User: The target is an HNH endonuclease from Alphaproteobacteria.

Target sequence: RPFNANSAQTQFKKGDAPANRLPLWSERHNEDGYIEIKVPQRNPHTGHSTRFMHKHRYLWELENGPLPTGMCLKALDGDKTNTDPSNWKMIPRALLPRLNGRFGRDYENAAPEMKPLILATAQLEHASREAKKR

Starting binder sequence: MSEIERQIEEFLKKLGLSAPEEIQDAYDRYKKGELSESQKKIHEENIKKYPEFFELLDAIKAQ

Predicted starting complex, target first:
């Protein structure tokens, strides 16, 4: 039989441990640039008694209470790894199209000094539009 | 099961938490200084918010 050397190799790498073997409060970076943290809450998809969630959301909710339905958190400095609750603003999820790049203000690519202005303008336009609908 | 264990279970149910053995393990590591600064701060906020729960964890350990 042909020998396949790759199938015989054992790989042990720092940070490659399966998520279910990590201790509580372990942190990891995800592909989207967020930090995740292991919390003692049941994972409804796996049935495990722990799960990973965004660290910024965990810390924000610890300080501020549960994030209401229809709301999300946006990084004020644009740094997803800055999990200090003061860096995260609760906004309506419906605001996101006004911040995304194609037909919005392209918040993510804006200069850091412009981000607060872009956010404030989008919030004002959203509130104005909602008032007209009512 | 002991009264202390019953009270721990009631706290977990009320808070919507699970994994009591992992919670105990994390608290033990906190007391030994084995956590990172970030993890230590999280644990300190939880102790501040729920001091009675961590008193129960200390009590069950003393049994």
């Amino acid at each position: 039989r042909p020998f396949n050397a790759n199938s015989a190799q054992t790989q042990f790498k720092k940070g490659d441990a399966p998520a279910n073997r990590l201790p509580l409060w372990s942190e990891r970076h995800n592909e989207d640039g967020y930090i995740e943290i292991k919390v003692p809450q049941r994972n409804p998809h796996t049935g495990h008694s722990t799960r990973f969630m965004h660290k910024h959301r965990y810390l924000w909710e610890l300080e501020n209470g549960p994030l209401p339905t229809g709301m999300c958190l946006k990084a004020l400095d644009g740094d997803k790894t800055n999990t200090d609750p003061s860096n995260w603003k609760m906004i309506p999820r419906a605001l996101l199209p006004r911040l995304n790049g194609r037909f919005g203000r392209d918040y993510e690519n804006a200069a850091p000094e412009m981000k607060p202005l872009i956010l404030a303008t989008a919030q004002l336009e959203h509130a104005s539009r909602e008032a007209k609908k009512r | 099961m002991s009264e202390i264990e019953r009270q721990i279970e009631e706290f977990l149910k009320k808070l919507g938490l699970s994994a009591p053995e992992e919670i105990q393990d994390a608290y033990d590591r906190y007391k030994k200084g084995e956590l990172s600064e970030s993890q230590k701060k999280i644990h300190e906020e939880n102790i501040k918010k729920y001091p009675e729960f961590f008193e129960l964890l200390d009590a069950i350990k003393a049994q």

All structures and binding effects here are computed estimates, and none has been tested by experiment.

Does the A19D variant bind more tightly than the starting design?

Reply: No, predicted binding is far weaker. The binder's loop residue A19 rests against target S49, and the variant has no reliable modeled pose. A charged carboxylate may be costly to shield from water there.

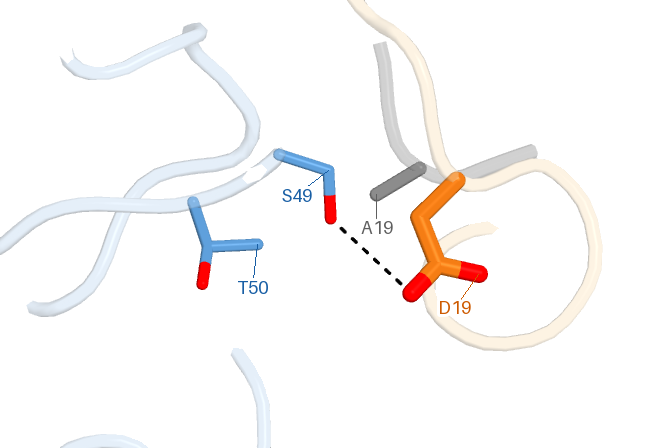
A19D beside target S49 and T50, with the old side chain gray, the new one orange and target residues blue. Throughout, dashed lines are the polar contacts of just the one model drawn; only those that persist from model to model count as bonds in the text.

User: Is N46V enhancing, neutral or detrimental?

Reply: Detrimental, by prediction. N46, in the binder's third helix, hydrogen-bonds to target Y58. Valine's side chain cannot make that bond, which may be why this variant finds no dependable placement.

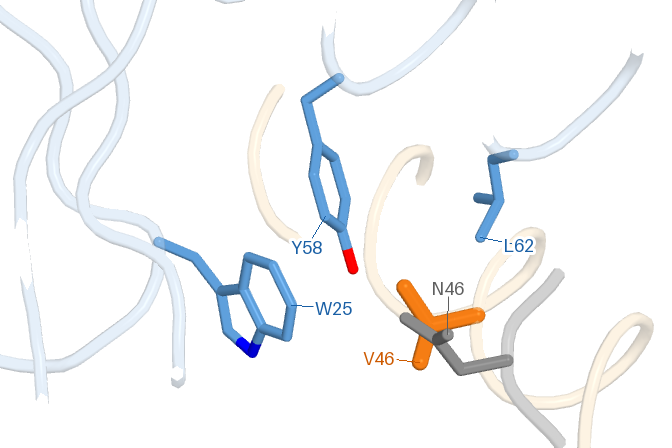
N46V with target W25, Y58 and L62.

User: Stronger or weaker for I4M+A19S+L57I?

Reply: Much weaker in the model, with no convincing pose. Binder I4 and L57, in the first and fourth helices, have no steady target contact, while A19 touches target S49. Either the loop contact or the binder's own packing could be disturbed.

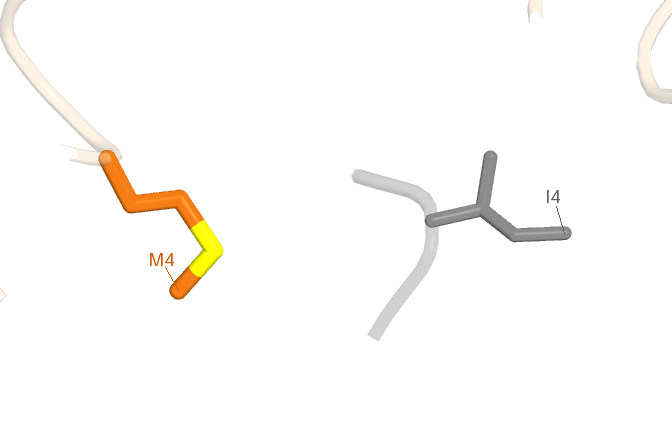
I4M laid onto the earlier pose, with no target residue close enough to draw.

User: Does S38Y tighten binding?

Reply: No, it is predicted to weaken it greatly. S38, in the binder's third helix, hydrogen-bonds to target E27 and K55. With tyrosine the pose becomes uncertain, perhaps because the ring needs more room than this polar spot offers.

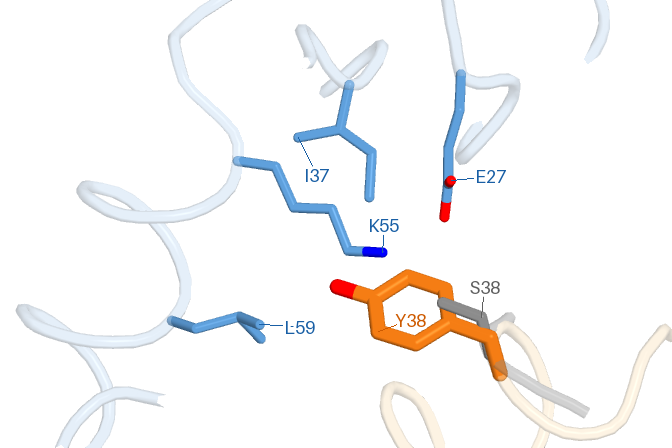
S38Y with target E27, I37, K55 and L59.

User: How would you classify S18Q?

Reply: Strongly detrimental, as modeled. The binder's loop residue S18 pairs backbone to backbone with target P40, hydrogen-bonds to the backbone of R42 and S49, and lies against S49. No trustworthy pose emerges with glutamine, which is plausibly too long for such close bonding.

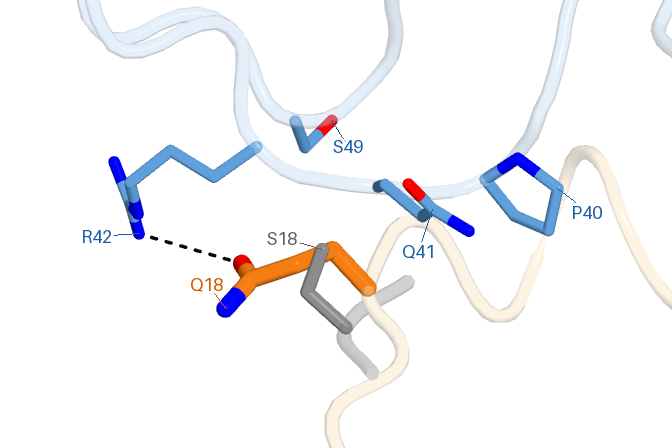
S18Q with target P40, Q41, R42 and S49.

User: Is A26S+H43Q+N46V stronger or weaker?

Reply: Stronger, by prediction, and it becomes the template for the next substitutions. In the binder's second helix, S26 keeps alanine's contact with target L24 and adds a hydrogen bond to target W25. In the third, Q43 hydrogen-bonds to W25 where histidine packed, and V46 gives up the bond to target Y58 to lie against W25.

Surrounding the tryptophan with both polar and nonpolar partners may explain the gain, though no single substitution can take the credit. N46V alone is unfavorable, so its context evidently matters.

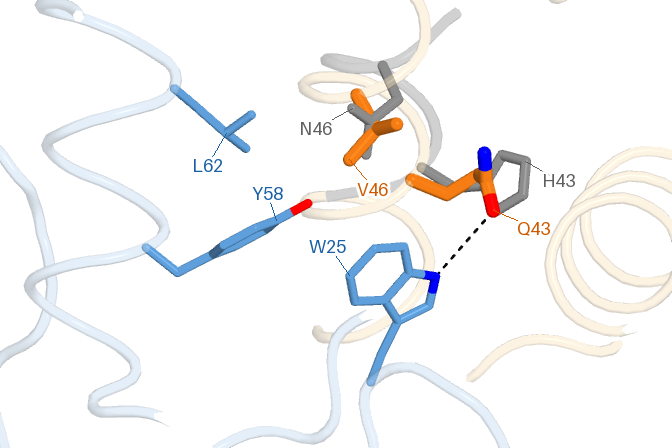
N46V and H43Q with target W25, Y58 and L62.

User: On this template, does S18Q bind more tightly?

Reply: No, computed binding is weaker. Q18 retains the backbone pairing with target P40 and leans on Q41, R42 and S49, but serine's hydrogen bonds to the R42 and S49 backbone disappear. Binder S38 also loses target K55, while binder Y50 gains contact with target L62. The added packing seems a poor replacement for the bonds.

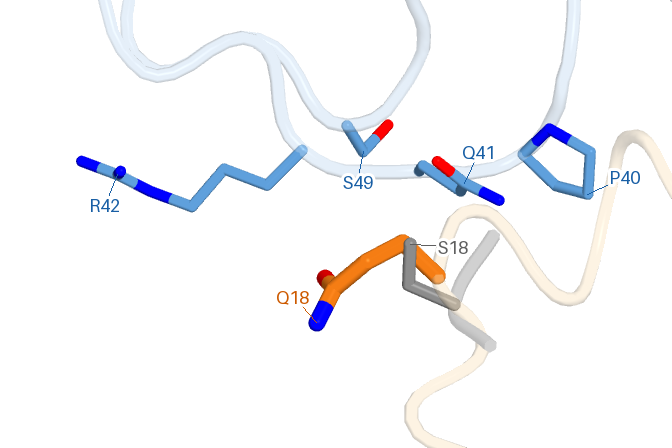
S18Q with target P40, Q41, R42 and S49, the old binder laid onto the new pose.

User: Which class does S38P fall into?

Reply: Neutral in the prediction, so the template stays. Proline gives up the hydrogen bonds to target E27 and K55 and only grazes E27, while binder Y50 picks up target L62. Those bonds appear dispensable here, suggesting that tyrosine's problem is bulk.

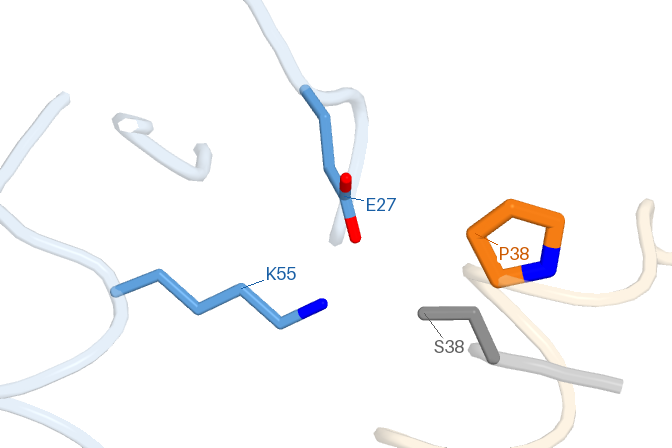
S38P with target E27 and K55.

User: Stronger or weaker with L17K?

Reply: Weaker, as computed. The binder's loop residue L17 only brushes target P40 and Q41, and lysine makes no steady contact. Binder A19 gains target P40 and binder E22 gains target T50, but S18 loses its backbone pairing with P40 and S38 its bond to target K55. Leucine may help hold the loop in shape.

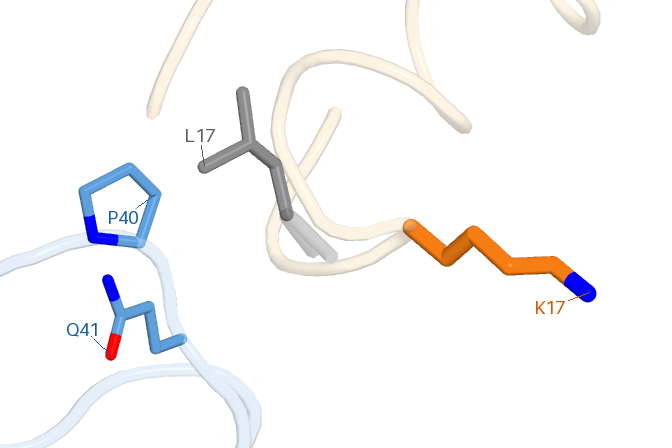
L17K with target P40 and Q41.

User: Does F53L bind more tightly than the template?

Reply: Yes, it is predicted to, and it becomes the new template. Neither residue at this position in the binder's fourth helix steadily touches the target, but nearby binder Y50 now packs against target L62. The effect is presumably indirect, and that contact cannot fully explain it, since it also appears with S18Q and S38P.

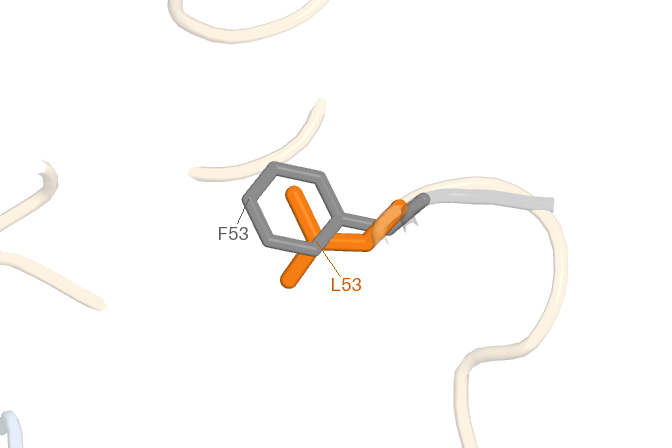
F53L with the old binder laid onto the new pose and no target residue close enough to draw.

User: Enhancing, neutral or detrimental for I4M+S26A+V46K?

Reply: Severely detrimental in the model, which yields no reliable pose. Binder I4 has no steady target contact, but S26A removes the hydroxyl from a residue bonded to target W25, and V46K puts a charge where valine meets that tryptophan. Either could contribute, as could I4M through the fold.

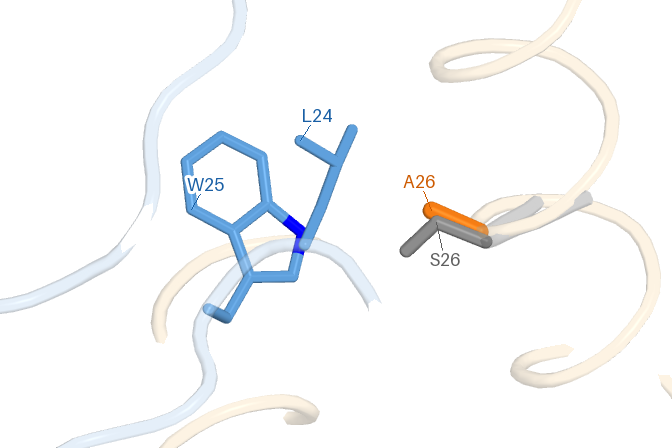
S26A laid onto the earlier pose, with target L24 and W25.

User: Is E21T+E22L+S38E stronger or weaker?

Reply: Far weaker by prediction, and its placement is uncertain. In the binder's second helix, E21 makes no steady contact and E22 rests on target L24. S38E brings a negative charge near target E27, so repulsion is possible, but the substitutions cannot be judged separately.

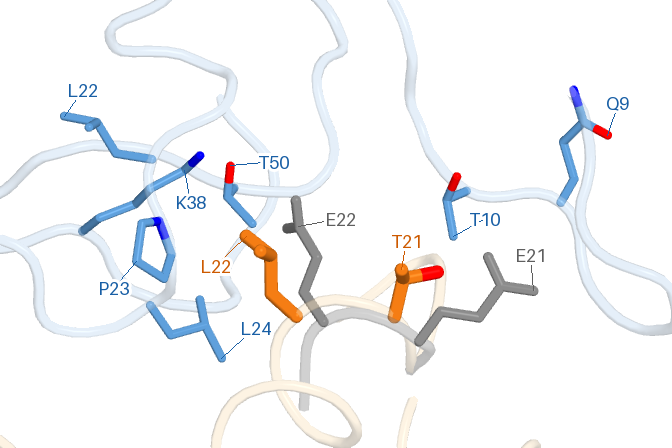
E22L and E21T laid onto the earlier pose, with nearby target residues including P23, L24, K38 and T50.

User: Does Q39Y give tighter binding?

Reply: No, modeled binding is much weaker. Q39, in the binder's third helix, lies against target W25. Tyrosine touches target P23, W25 and S26 and hydrogen-bonds to the last of these. However, the binder's own S26 loses target L24, and S38 loses its bonds to target E27 and K55. The large ring probably gains its contacts by displacing its neighbors.

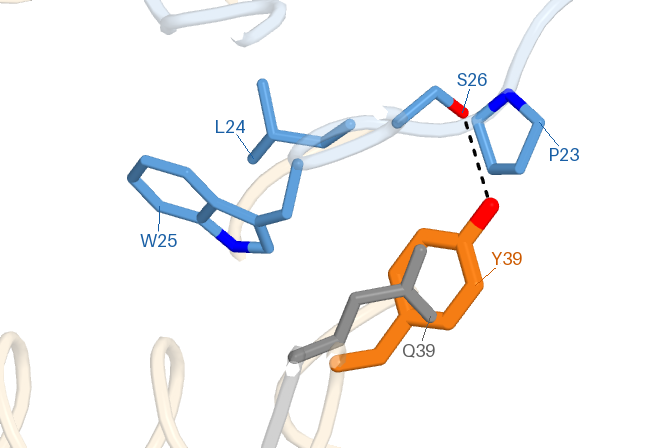
Q39Y with target P23, L24, W25 and S26.

User: And how does Q39I classify?

Reply: Neutral, as predicted, and it is not carried forward. Isoleucine keeps target W25 and adds P23, while binder E22 trades packing on target L24 for a salt bridge with target K38. The hydrogen bonds from binder S26 to W25 and from binder S38 to target E27 are lost. Gains and losses seem to cancel, with this smaller side chain fitting more easily than tyrosine.

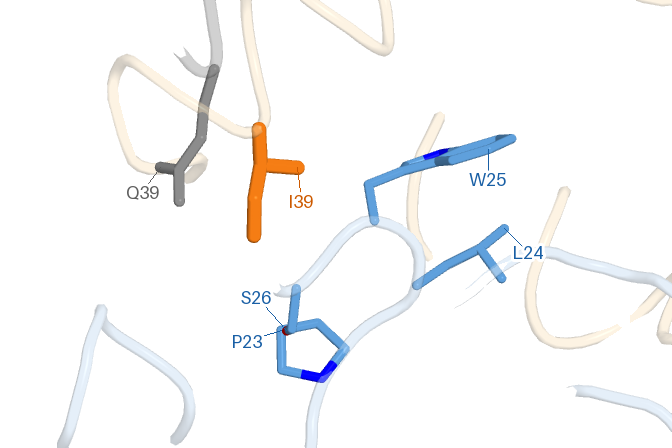
Q39I with target P23, L24, W25 and S26.

User: Stronger or weaker for I4A+S26A+V46Q?

Reply: Weaker, according to the model. Binder position 4 stays off the interface, and A26 keeps target L24 but loses the bond to target W25. Q46 still packs on W25 and adds a hydrogen bond to target Y58. Elsewhere, binder R29 gains target P23 and binder Y50 loses target L62. Restoring a bond to Y58 is not enough here, though the cause of the decline is not isolated.

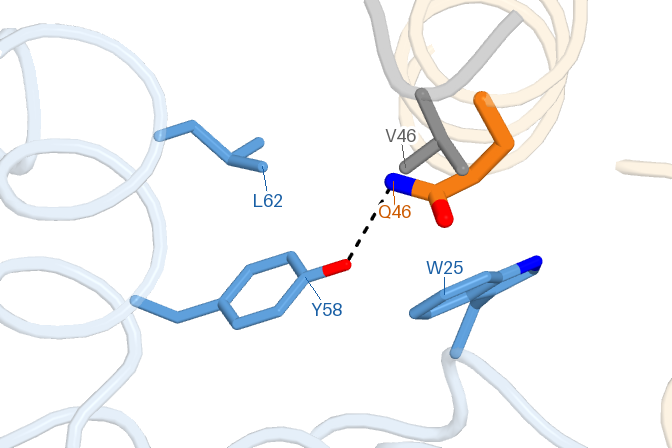
V46Q with target W25, Y58 and L62.

User: Does S26L+Q39E+Y50F bind more tightly?

Reply: No, it is expected to bind far more weakly and has no well-defined pose. Leucine replaces the small binder serine that meets target L24 and W25, glutamate puts a charge beside W25, and phenylalanine drops the hydroxyl of the loop tyrosine touching target L62. Crowding or charge near the tryptophan could be responsible.

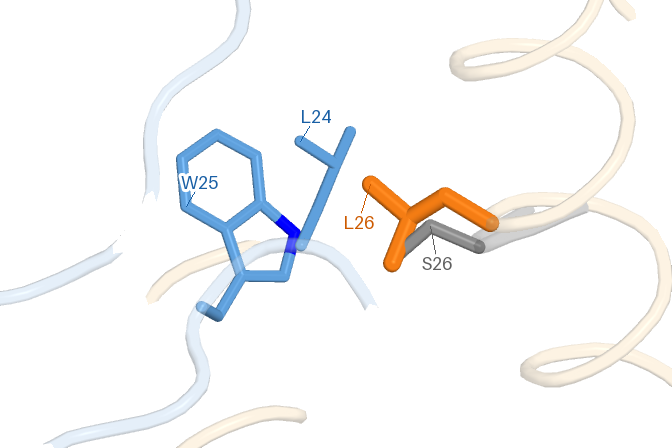
S26L laid onto the earlier pose, with target L24 and W25.

User: What is the effect of E45L?

Reply: It is predicted to be enhancing, and the variant becomes the template. E45, in the binder's third helix, just grazes target L62, while leucine lightly touches both L59 and L62. A nonpolar side chain plausibly suits these helical leucines better than a carboxylate, although such faint contacts make that tentative. The gain comes despite binder S38 losing its bonds to target E27 and K55.

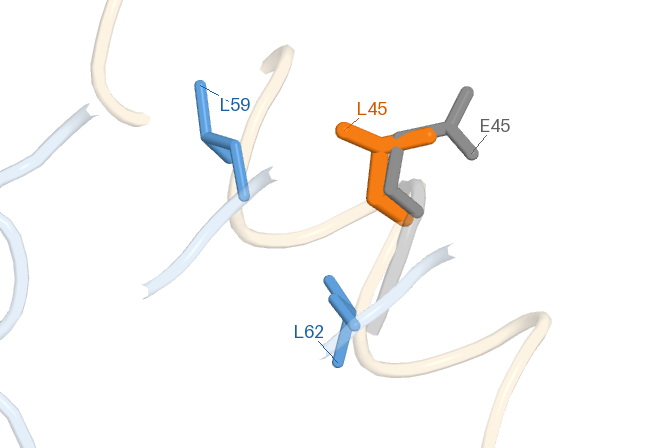
E45L with target L59 and L62.

User: Is E5Q+A19S+Q43W stronger or weaker?

Reply: Much weaker in the prediction, with no credible pose. E5, in the binder's first helix, hardly reaches target R1, A19 rests on target S49, and Q43 hydrogen-bonds to target W25. A bulky tryptophan could disrupt that bond, but A19S also appears in an earlier weakened variant and remains a suspect.

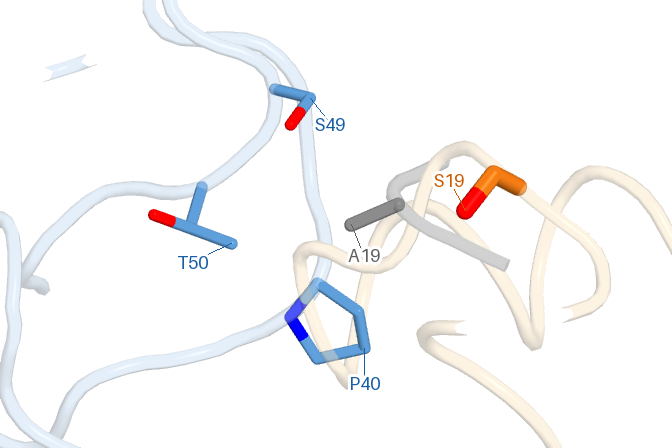
A19S laid onto the earlier pose, with target P40, S49 and T50.

User: Does A19N+I42L+V46F bind more tightly than the template?

Reply: No, predicted binding is essentially unchanged, so the template stays. Binder N19 keeps target S49, hydrogen-bonds to it and reaches T50. In the third helix, L42 retains target W25 and I37 but exchanges L59 for K55 and Y58, while F46 touches target P40 as well as W25.

Binder E22 gains a salt bridge with target K38, and L45 settles against target L62. Against that, binder S18 and K49 lose hydrogen bonds to the backbone of target P40 and L62, respectively, which may offset the gains. Since asparagine is accommodated at position 19 here, aspartate's problem may be charge more than size.

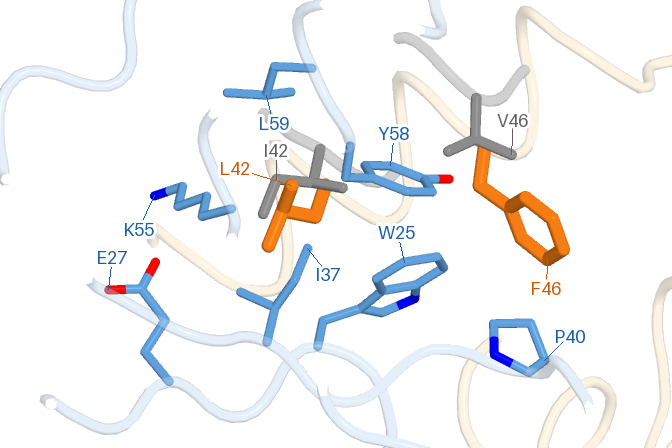
I42L and V46F with target W25, E27, I37, P40, K55, Y58 and L59.

User: Which design is best overall, and what does this target want from a binder?

Reply: The best is A26S+H43Q+E45L+N46V+F53L, with a confidently modeled interface and predicted binding far stronger than the starting design's.

Final binder sequence: MSEIERQIEEFLKKLGLSAPEEIQDSYDRYKKGELSESQKKIQELVIKKYPELFELLDAIKAQ

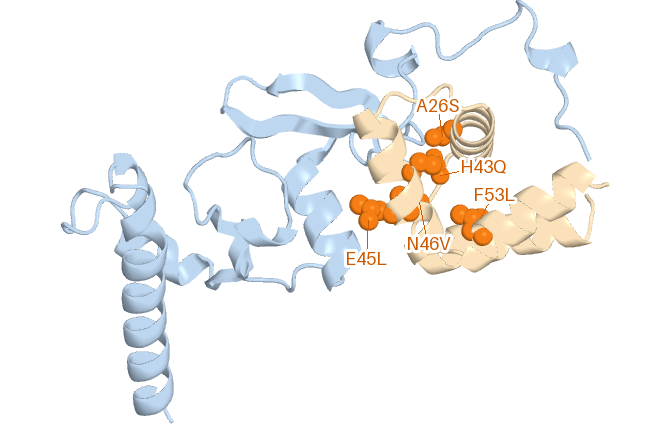
The final complex, with the target pale blue, the binder pale orange and side chains that differ from the start as orange spheres.

The predictions favor surrounding target W25 with modestly sized side chains: binder S26 and Q43 for hydrogen bonds, and Q39, I42 and V46 for packing. Of these, S26, Q43 and V46 are supported as a set. Isoleucine is tolerated at 39, as are leucine at 42 and phenylalanine at 46 together with A19N.

At the target's P40, R42 and S49, the predictions favor serine at binder position 18 for bonding to the backbone, flanked by L17 and an uncharged residue at 19. Binder I23 also packs on target P40, and E22 on target L24. Near target L59 and L62, they favor leucine at binder position 45, alongside the contacts that K49 and Y50 make with L62. Leucine at 53 appears to help indirectly, while the hydrogen bonds of binder S38 seem optional.

They argue against tyrosine at binder positions 38 and 39, glutamine at 18, lysine at 17 and aspartate at 19. Added contacts offer little predicted benefit when they come at the cost of the loop's hydrogen bonds or the fit around target L24 and W25.